# Side-chain swaps in a nanobody against an AraC/XylS-type domain

The target was an HTH araC/xylS-type domain-containing protein from an Acidobacteriota bacterium.

Target sequence: MDRRIHTAISLIERQLHAELSLEEIARAVNLSPSRFCHLFKAAMGLPPAQYFKALRLSQAKKLLETSMLNIKQIMSRVGIKDKSHFSREFKRAYGLTPKQYRASYPLERAGEQAVSAAVAATANK

Starting nanobody, numbered sequentially rather than by an antibody scheme: QVQLQESGGGLVQAGGSLRLSCAASGSTFDDYTMGWYRQAPGKQREFVAISIDYFPNEAGSVKGRFTISRDNAKNTVYLQMNSLEPEDTAVYYCNVFHRGDNYWGQGTQVTVSA

All structures and changes in binding reported here were predicted, not measured.

## Trial 1: leucine in place of Ile50, methionine in place of Asn57, alanine in place of Gly100

Relative to the starting design, these swaps were predicted to strongly disfavor complex formation. Binder Ile50 had rested against target Met44, Asn57 had hydrogen-bonded to target Gly45's backbone, and Gly100's backbone to target His6 and Glu13. No reliable structure emerged to show which change mattered.

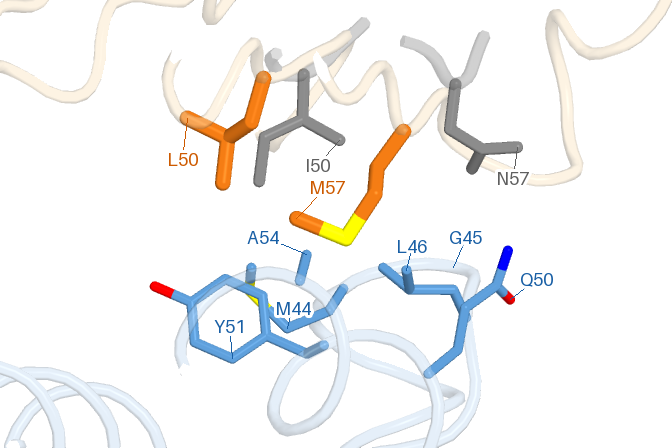
Methionine and leucine (orange) in place of Asn57 and Ile50 (gray), near target Met44, Gly45 and Leu46 (blue). Dashes in these pictures mark polar contacts in a single prediction; the text counts only contacts that most of the models share.

## Trial 2: phenylalanine in place of Ile52, tyrosine in place of Asn57, glutamate in place of Asp101

Per the model, this combination severely impaired recognition of the target. In CDR2, Ile52 had lain against target Tyr51 and Ala54, while CDR3's Asp101 only grazed target His6. The new rings may have crowded CDR2, but the binder could not be placed with confidence.

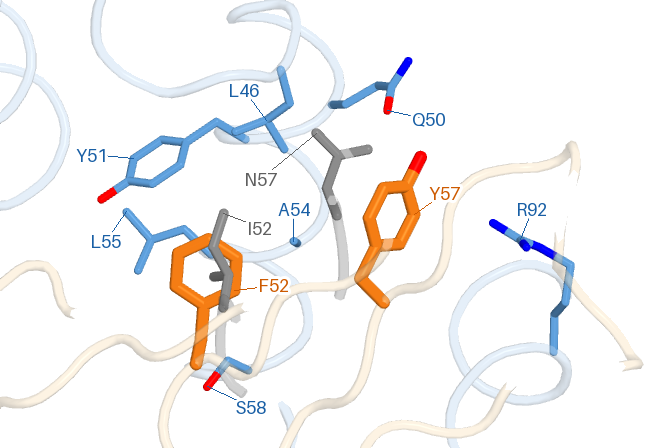
Phenylalanine and tyrosine in place of Ile52 and Asn57, near target Leu46, Tyr51 and Ala54.

## Trial 3: methionine in place of Thr33, valine in place of Tyr54, tryptophan in place of Phe55

Set against the starting design, this variant's predicted binding was far inferior. CDR1's Thr33 had hydrogen-bonded to target Tyr51, Phe55 had met target Ala54, Leu57 and Ala93, and Tyr54 had no steady partner. Losing threonine's hydroxyl or adding bulk might have been responsible, though no dependable structure resulted.

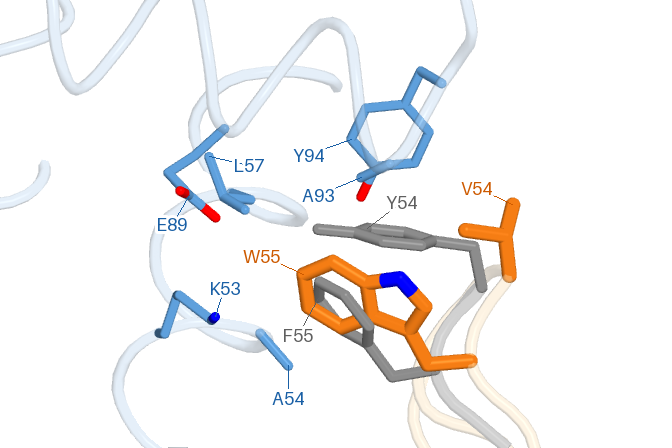
Tryptophan and valine in place of Phe55 and Tyr54, near target Leu57, Ala93 and Tyr94.

## Trial 4: histidine in place of Phe97

This swap made the nanobody a better predicted binder, and the variant became the current lead. In CDR3, phenylalanine had touched target Met1, His6 and Ile9; histidine kept Met1 and Ile9. The contacts alone did not explain the gain.

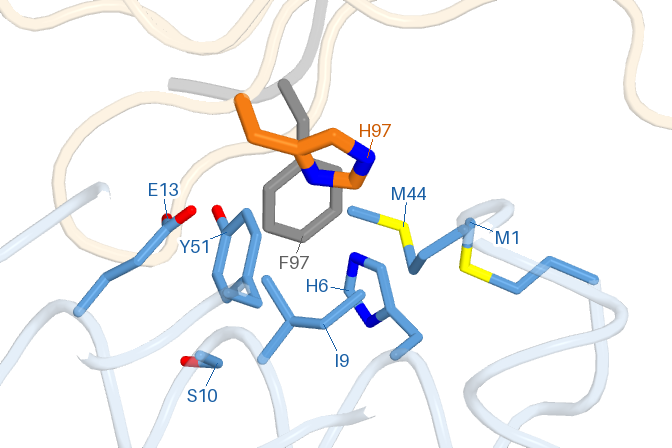
Histidine in place of Phe97, near target Met1, His6 and Ile9.

## Trial 5: tryptophan in place of Thr28, serine in place of Asp31, threonine in place of Gly100

The variant was predicted to associate far less readily than the current lead. Binder Asp31's hydrogen bond to target Gln59 disappeared, as did Gly100's backbone bond to target Glu13. Their replacements made only glancing contacts, and position 28 stayed unengaged. A branched side chain at 100 may have distorted the loop.

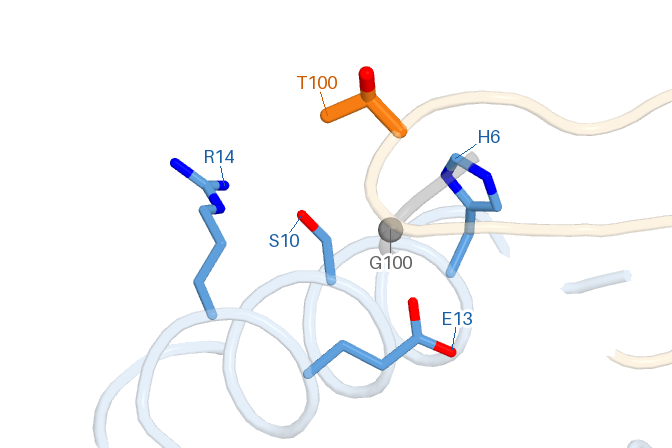
Threonine in place of Gly100, near target Ser10, Glu13 and Arg14.

## Trial 6: serine in place of Thr28, glutamine in place of Arg99, tyrosine in place of Asp101

In the model, this form performed worse than the current lead. Neutral tyrosine could not keep Asp101's salt bridge to target Arg14, and Gln99 lacked arginine's backbone hydrogen bond to target Glu13. Either loss could have counted, while Ser28 found no partner.

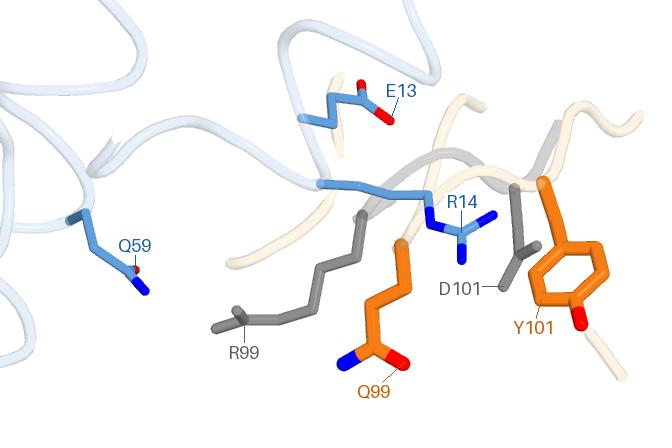
Glutamine and tyrosine in place of Arg99 and Asp101, near target Glu13 and Arg14.

## Trial 7: isoleucine in place of Asp31, lysine in place of His98, glycine in place of Arg99

Relative to the current lead, these swaps seemed to strongly favor the modelled complex, and all were kept. Neither Ile31 nor Lys98 held a steady contact, but Gly99's backbone hydrogen-bonded to target Arg14 instead of Glu13. Binder Tyr32 also settled against target Leu55, Ser58 and Gln59. That packing perhaps outweighed the lost polar contacts, including those of binder Asp30 with target Lys62 and Asp31 with target Gln59. No single swap could be credited.

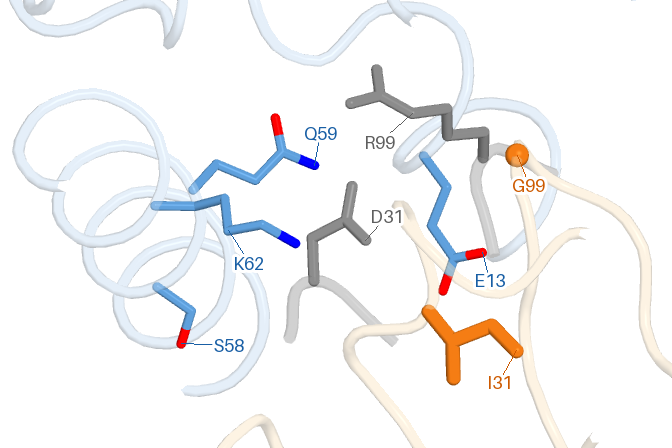
Glycine and isoleucine in place of Arg99 and Asp31, near target Glu13, Gln59 and Lys62.

## Trial 8: leucine in place of both Ile52 and Phe55, tryptophan in place of His97

Per the model, recognition probably stayed about the same, and the swaps were not kept. Trp97 spread across target Met1, His6, Ile9 and Ser10 but gave up histidine's hydrogen bonds to target Glu13 and Tyr51. Leu52 added target Leu55, while binder position 55 shifted from target Ala93 and Tyr94 to Gln50 and Ala54. Gains and losses may have cancelled.

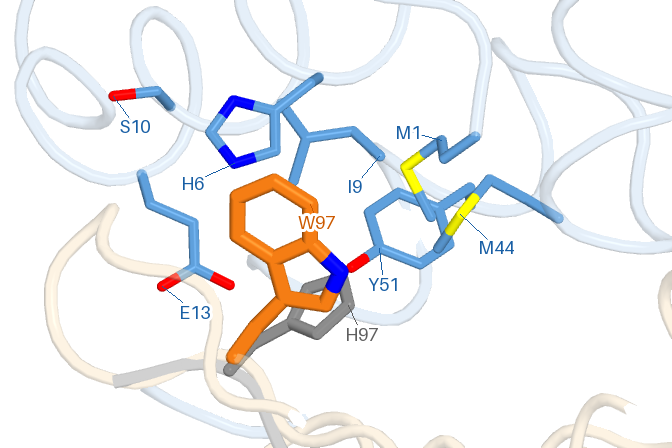
Tryptophan in place of His97, near target His6, Ile9 and Glu13.

## Trial 9: tyrosine in place of Ile50, threonine in place of Ile52, asparagine in place of Gly99

Computed binding was far inferior to the current lead's. The isoleucines had covered target Met44, Tyr51 and Ala54, a largely nonpolar patch that might suit neither bulky tyrosine nor small, polar threonine. Without a trustworthy structure, the fate of position 99's backbone bond was unknown.

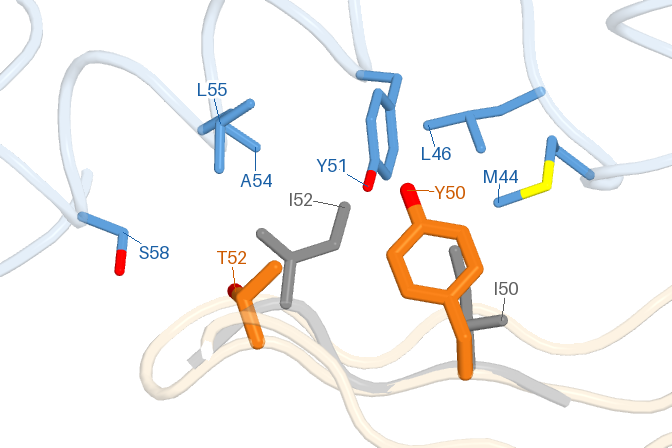
Tyrosine and threonine in place of Ile50 and Ile52, near target Met44, Tyr51 and Ala54.

## Trial 10: glutamate in place of Tyr32, leucine in place of Ile50, aspartate in place of Gly99

These swaps made a poorer predicted binder than the current lead. Glu32 gained hydrogen bonds to target Ser58 and Gln59 and a salt bridge to Lys62, and Leu50 added target Leu46. However, Asp99 lost the backbone bond to target Arg14. The new polar contacts may not have repaid the cost of stripping water from a carboxylate.

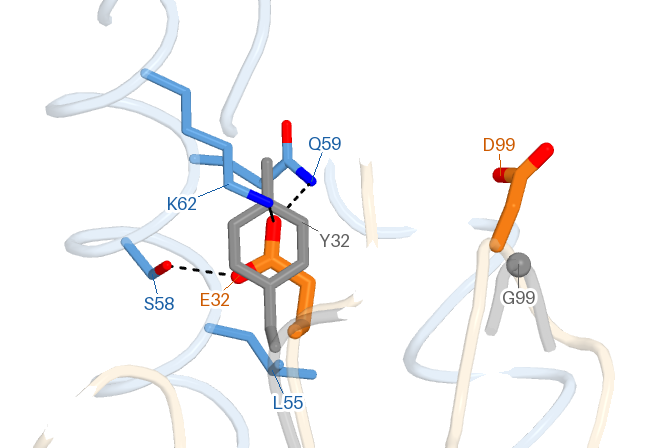
Glutamate and aspartate in place of Tyr32 and Gly99, with target Ser58, Gln59 and Lys62.

## Trial 11: tyrosine in place of Phe29, glycine in place of Tyr32, asparagine in place of Gly100

This variant was computed to associate far less readily than the current lead. Gly32 forfeited the ring's packing along target Leu55, Ser58, Gln59 and Lys62, a plausible cause, and Tyr29 lost phenylalanine's faint contacts. Asn100 hydrogen-bonded to target Ser10 and Arg14, but binder His97 let go of target Glu13.

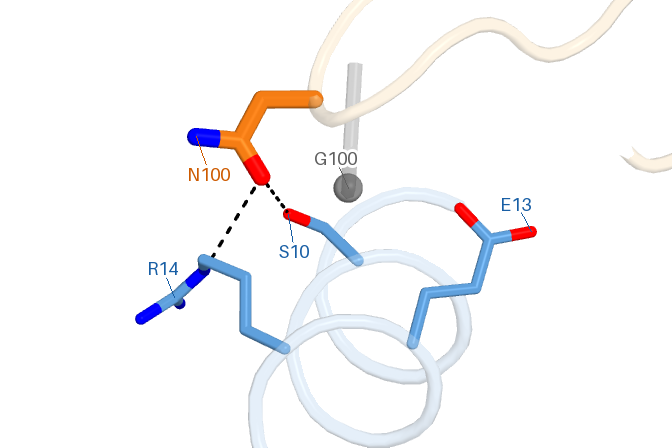
Asparagine in place of Gly100, near target Ser10, Glu13 and Arg14.

## Trial 12: asparagine in place of both Ser27 and Asp101, serine in place of Asn102

This form was predicted to perform worse than the current lead. Position 27 remained unengaged, and Ser102 still touched target His6. Neutralizing Asp101 removed the salt bridge to target Arg14, as in trial 6, suggesting that the charge mattered, although binder His97 also lost target Glu13 and Met44.

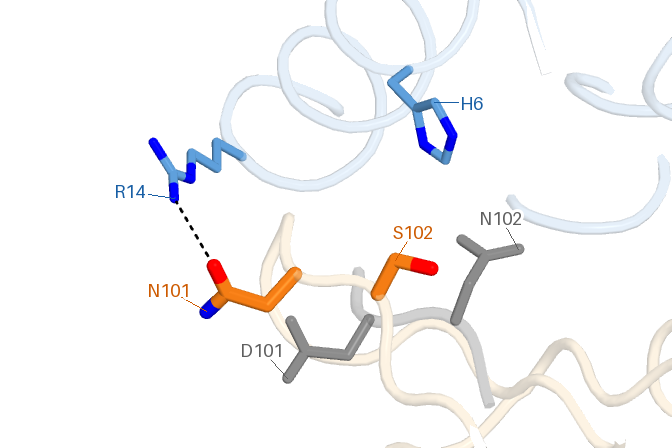
Asparagine and serine in place of Asp101 and Asn102, near target His6 and Arg14.

## Trial 13: valine in place of Tyr54, isoleucine in place of Pro56, tryptophan in place of His97

Relative to the current lead, these swaps favored predicted complex formation, and all were carried forward. Val54 reached target Tyr94, where tyrosine had made no lasting contact, while position 56 stayed free. Trp97 traded histidine's hydrogen bonds for packing across target Met1, His6 and Ile9. Binder Ile50 gained target Leu46, and Phe55 exchanged target Tyr94 for Ala54 and Leu57, so a shared improvement in nonpolar fit seemed likely.

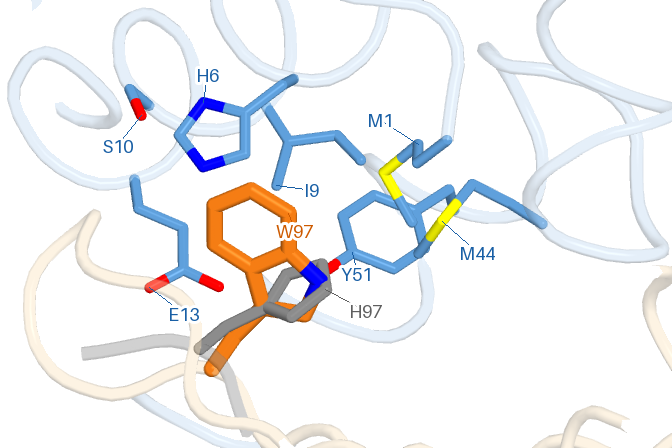
Tryptophan in place of His97, near target Met1, His6 and Ile9.

## Trial 14: valine in place of Thr33, tryptophan in place of Val54, methionine in place of Trp97

Per the model, recognition fell sharply relative to the current lead. Val33 still touched target Tyr51 but had no hydroxyl to bond with it. Met97 kept target Ile9 while leaving Met1 and His6 for Met44. Trp54's added reach to target Ala54 and Ala93 apparently did not compensate.

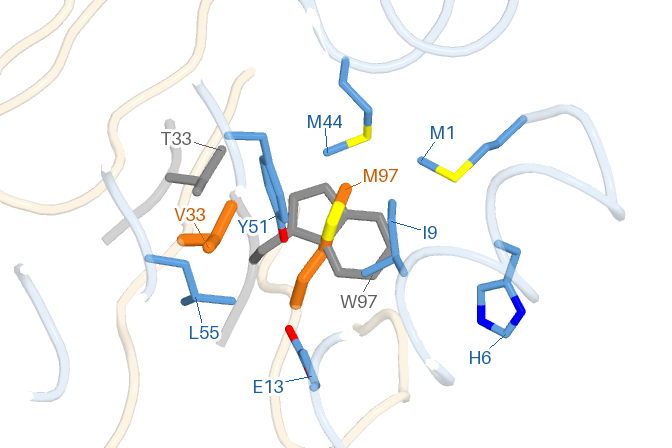
Methionine and valine in place of Trp97 and Thr33, near target Ile9, Met44 and Tyr51.

## Trial 15: leucine in place of both Ile52 and Phe55, glutamate in place of Trp97

Set against the current lead, modelled binding was far inferior. Leu52 lost target Leu46, and binder Leu55 lost target Leu57 and Ala93. Glu97 replaced broad ring packing with a hydrogen bond to target His6. The same leucines had been tolerated alongside Trp97 in trial 8, which cast suspicion on glutamate, though the backgrounds differed.

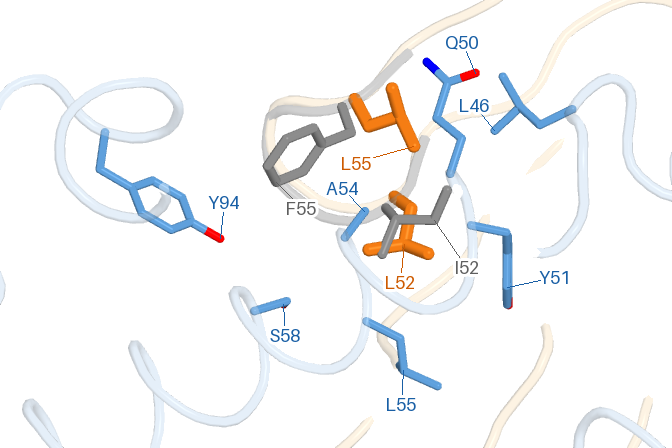
Leucines in place of Ile52 and Phe55, near target Leu46, Tyr51 and Ala54.

## Trial 16: valine in place of Thr33, arginine in place of both Trp97 and Gly99

The result was a poorer predicted binder than the current lead. Arg97 formed a salt bridge with target Glu13 but left Met1 and His6, and Val33 again lacked the hydrogen bond to target Tyr51. Arg99, like glycine, merely brushed target Glu13 and Arg14. The charge pair seemingly could not offset the losses.

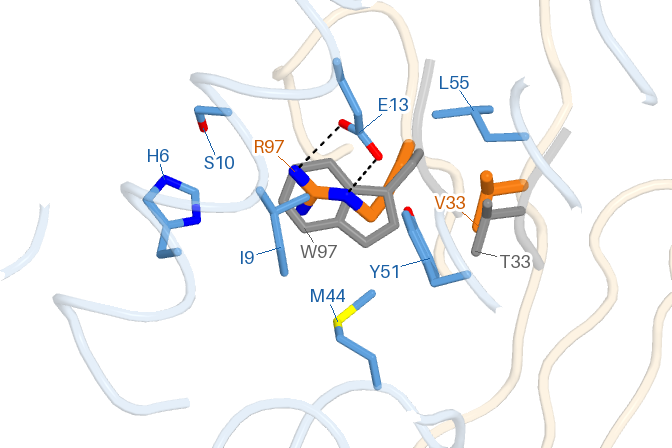
Arginine and valine in place of Trp97 and Thr33, near target Ile9, Glu13 and Tyr51.

## Trial 17: isoleucine in place of Val54

This variant was expected to associate about as readily as the current lead, so valine stayed. Isoleucine kept target Tyr94 and added Ala93, suggesting that extra nonpolar contact here offered little.

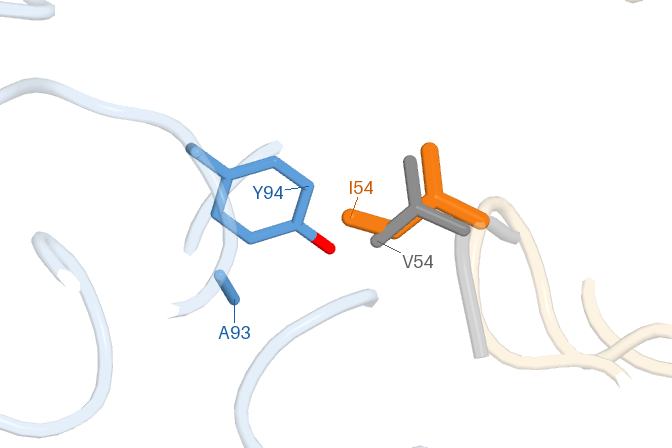
Isoleucine in place of Val54, near target Ala93 and Tyr94.

## Trial 18: serine in place of Tyr32, phenylalanine in place of Trp97, proline in place of Gly100

In the model, this form performed far worse than the current lead. Phe97 kept tryptophan's partners, but little Ser32 only skimmed target Leu55 and Ser58. Proline, rigid and lacking an amide hydrogen, lost glycine's backbone bonds to target Ser10 and Glu13, and binder Asp101's salt bridge also broke. Both loops may have contributed.

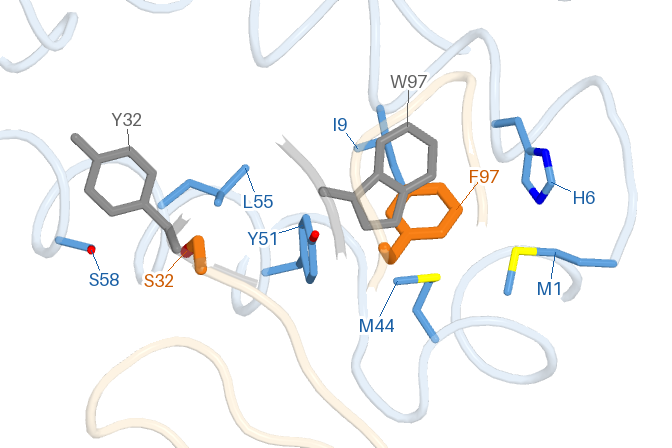
Phenylalanine and serine in place of Trp97 and Tyr32, near target His6, Ile9, Leu55 and Ser58.

## The final design and the target's preferences

The best design came from trial 13 and was predicted to bind far better than the start. It carried Ile31, Val54, Ile56, Trp97, Lys98 and Gly99.

Final sequence: QVQLQESGGGLVQAGGSLRLSCAASGSTFDIYTMGWYRQAPGKQREFVAISIDVFINEAGSVKGRFTISRDNAKNTVYLQMNSLEPEDTAVYYCNVWKGGDNYWGQGTQVTVSA

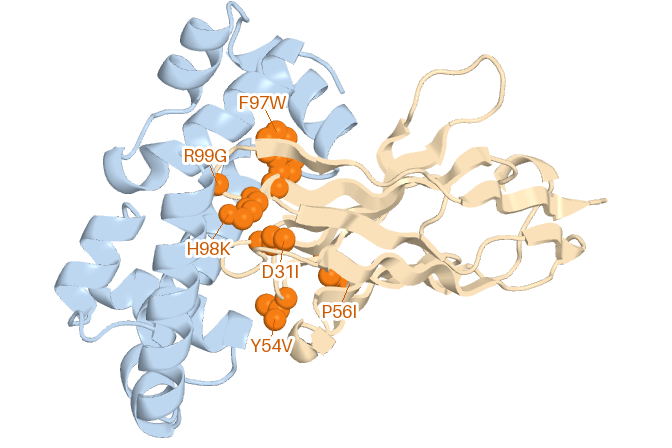
The final complex, with the target pale blue, the binder pale orange and side chains differing from the start as orange spheres.

Most swaps came in groups, so individual preferences remained inferences. The predictions favored a nonpolar CDR2: isoleucines at 50 and 52 over target Met44, Leu46 and Tyr51, valine or isoleucine at 54 against target Tyr94, and Phe55 against target Ala54, Leu57 and Ala93. Binder Tyr37, Phe47 and Asn57 held the target stretch from Ala43 to Gly45.

In CDR1, they favored an aromatic ring at 32 along target Leu55 to Lys62, and Thr33's hydroxyl for target Tyr51. In CDR3, they favored tryptophan or histidine at 97 beside target Ile9, glycine at 100 for backbone bonds to target Ser10 and Glu13, and Asp101's negative charge opposite target Arg14.

The predictions argued against replacing Gly100, removing Tyr32's ring or Thr33's hydroxyl, neutralizing Asp101, putting a charge at 97, or placing aromatic rings at 50 or 52.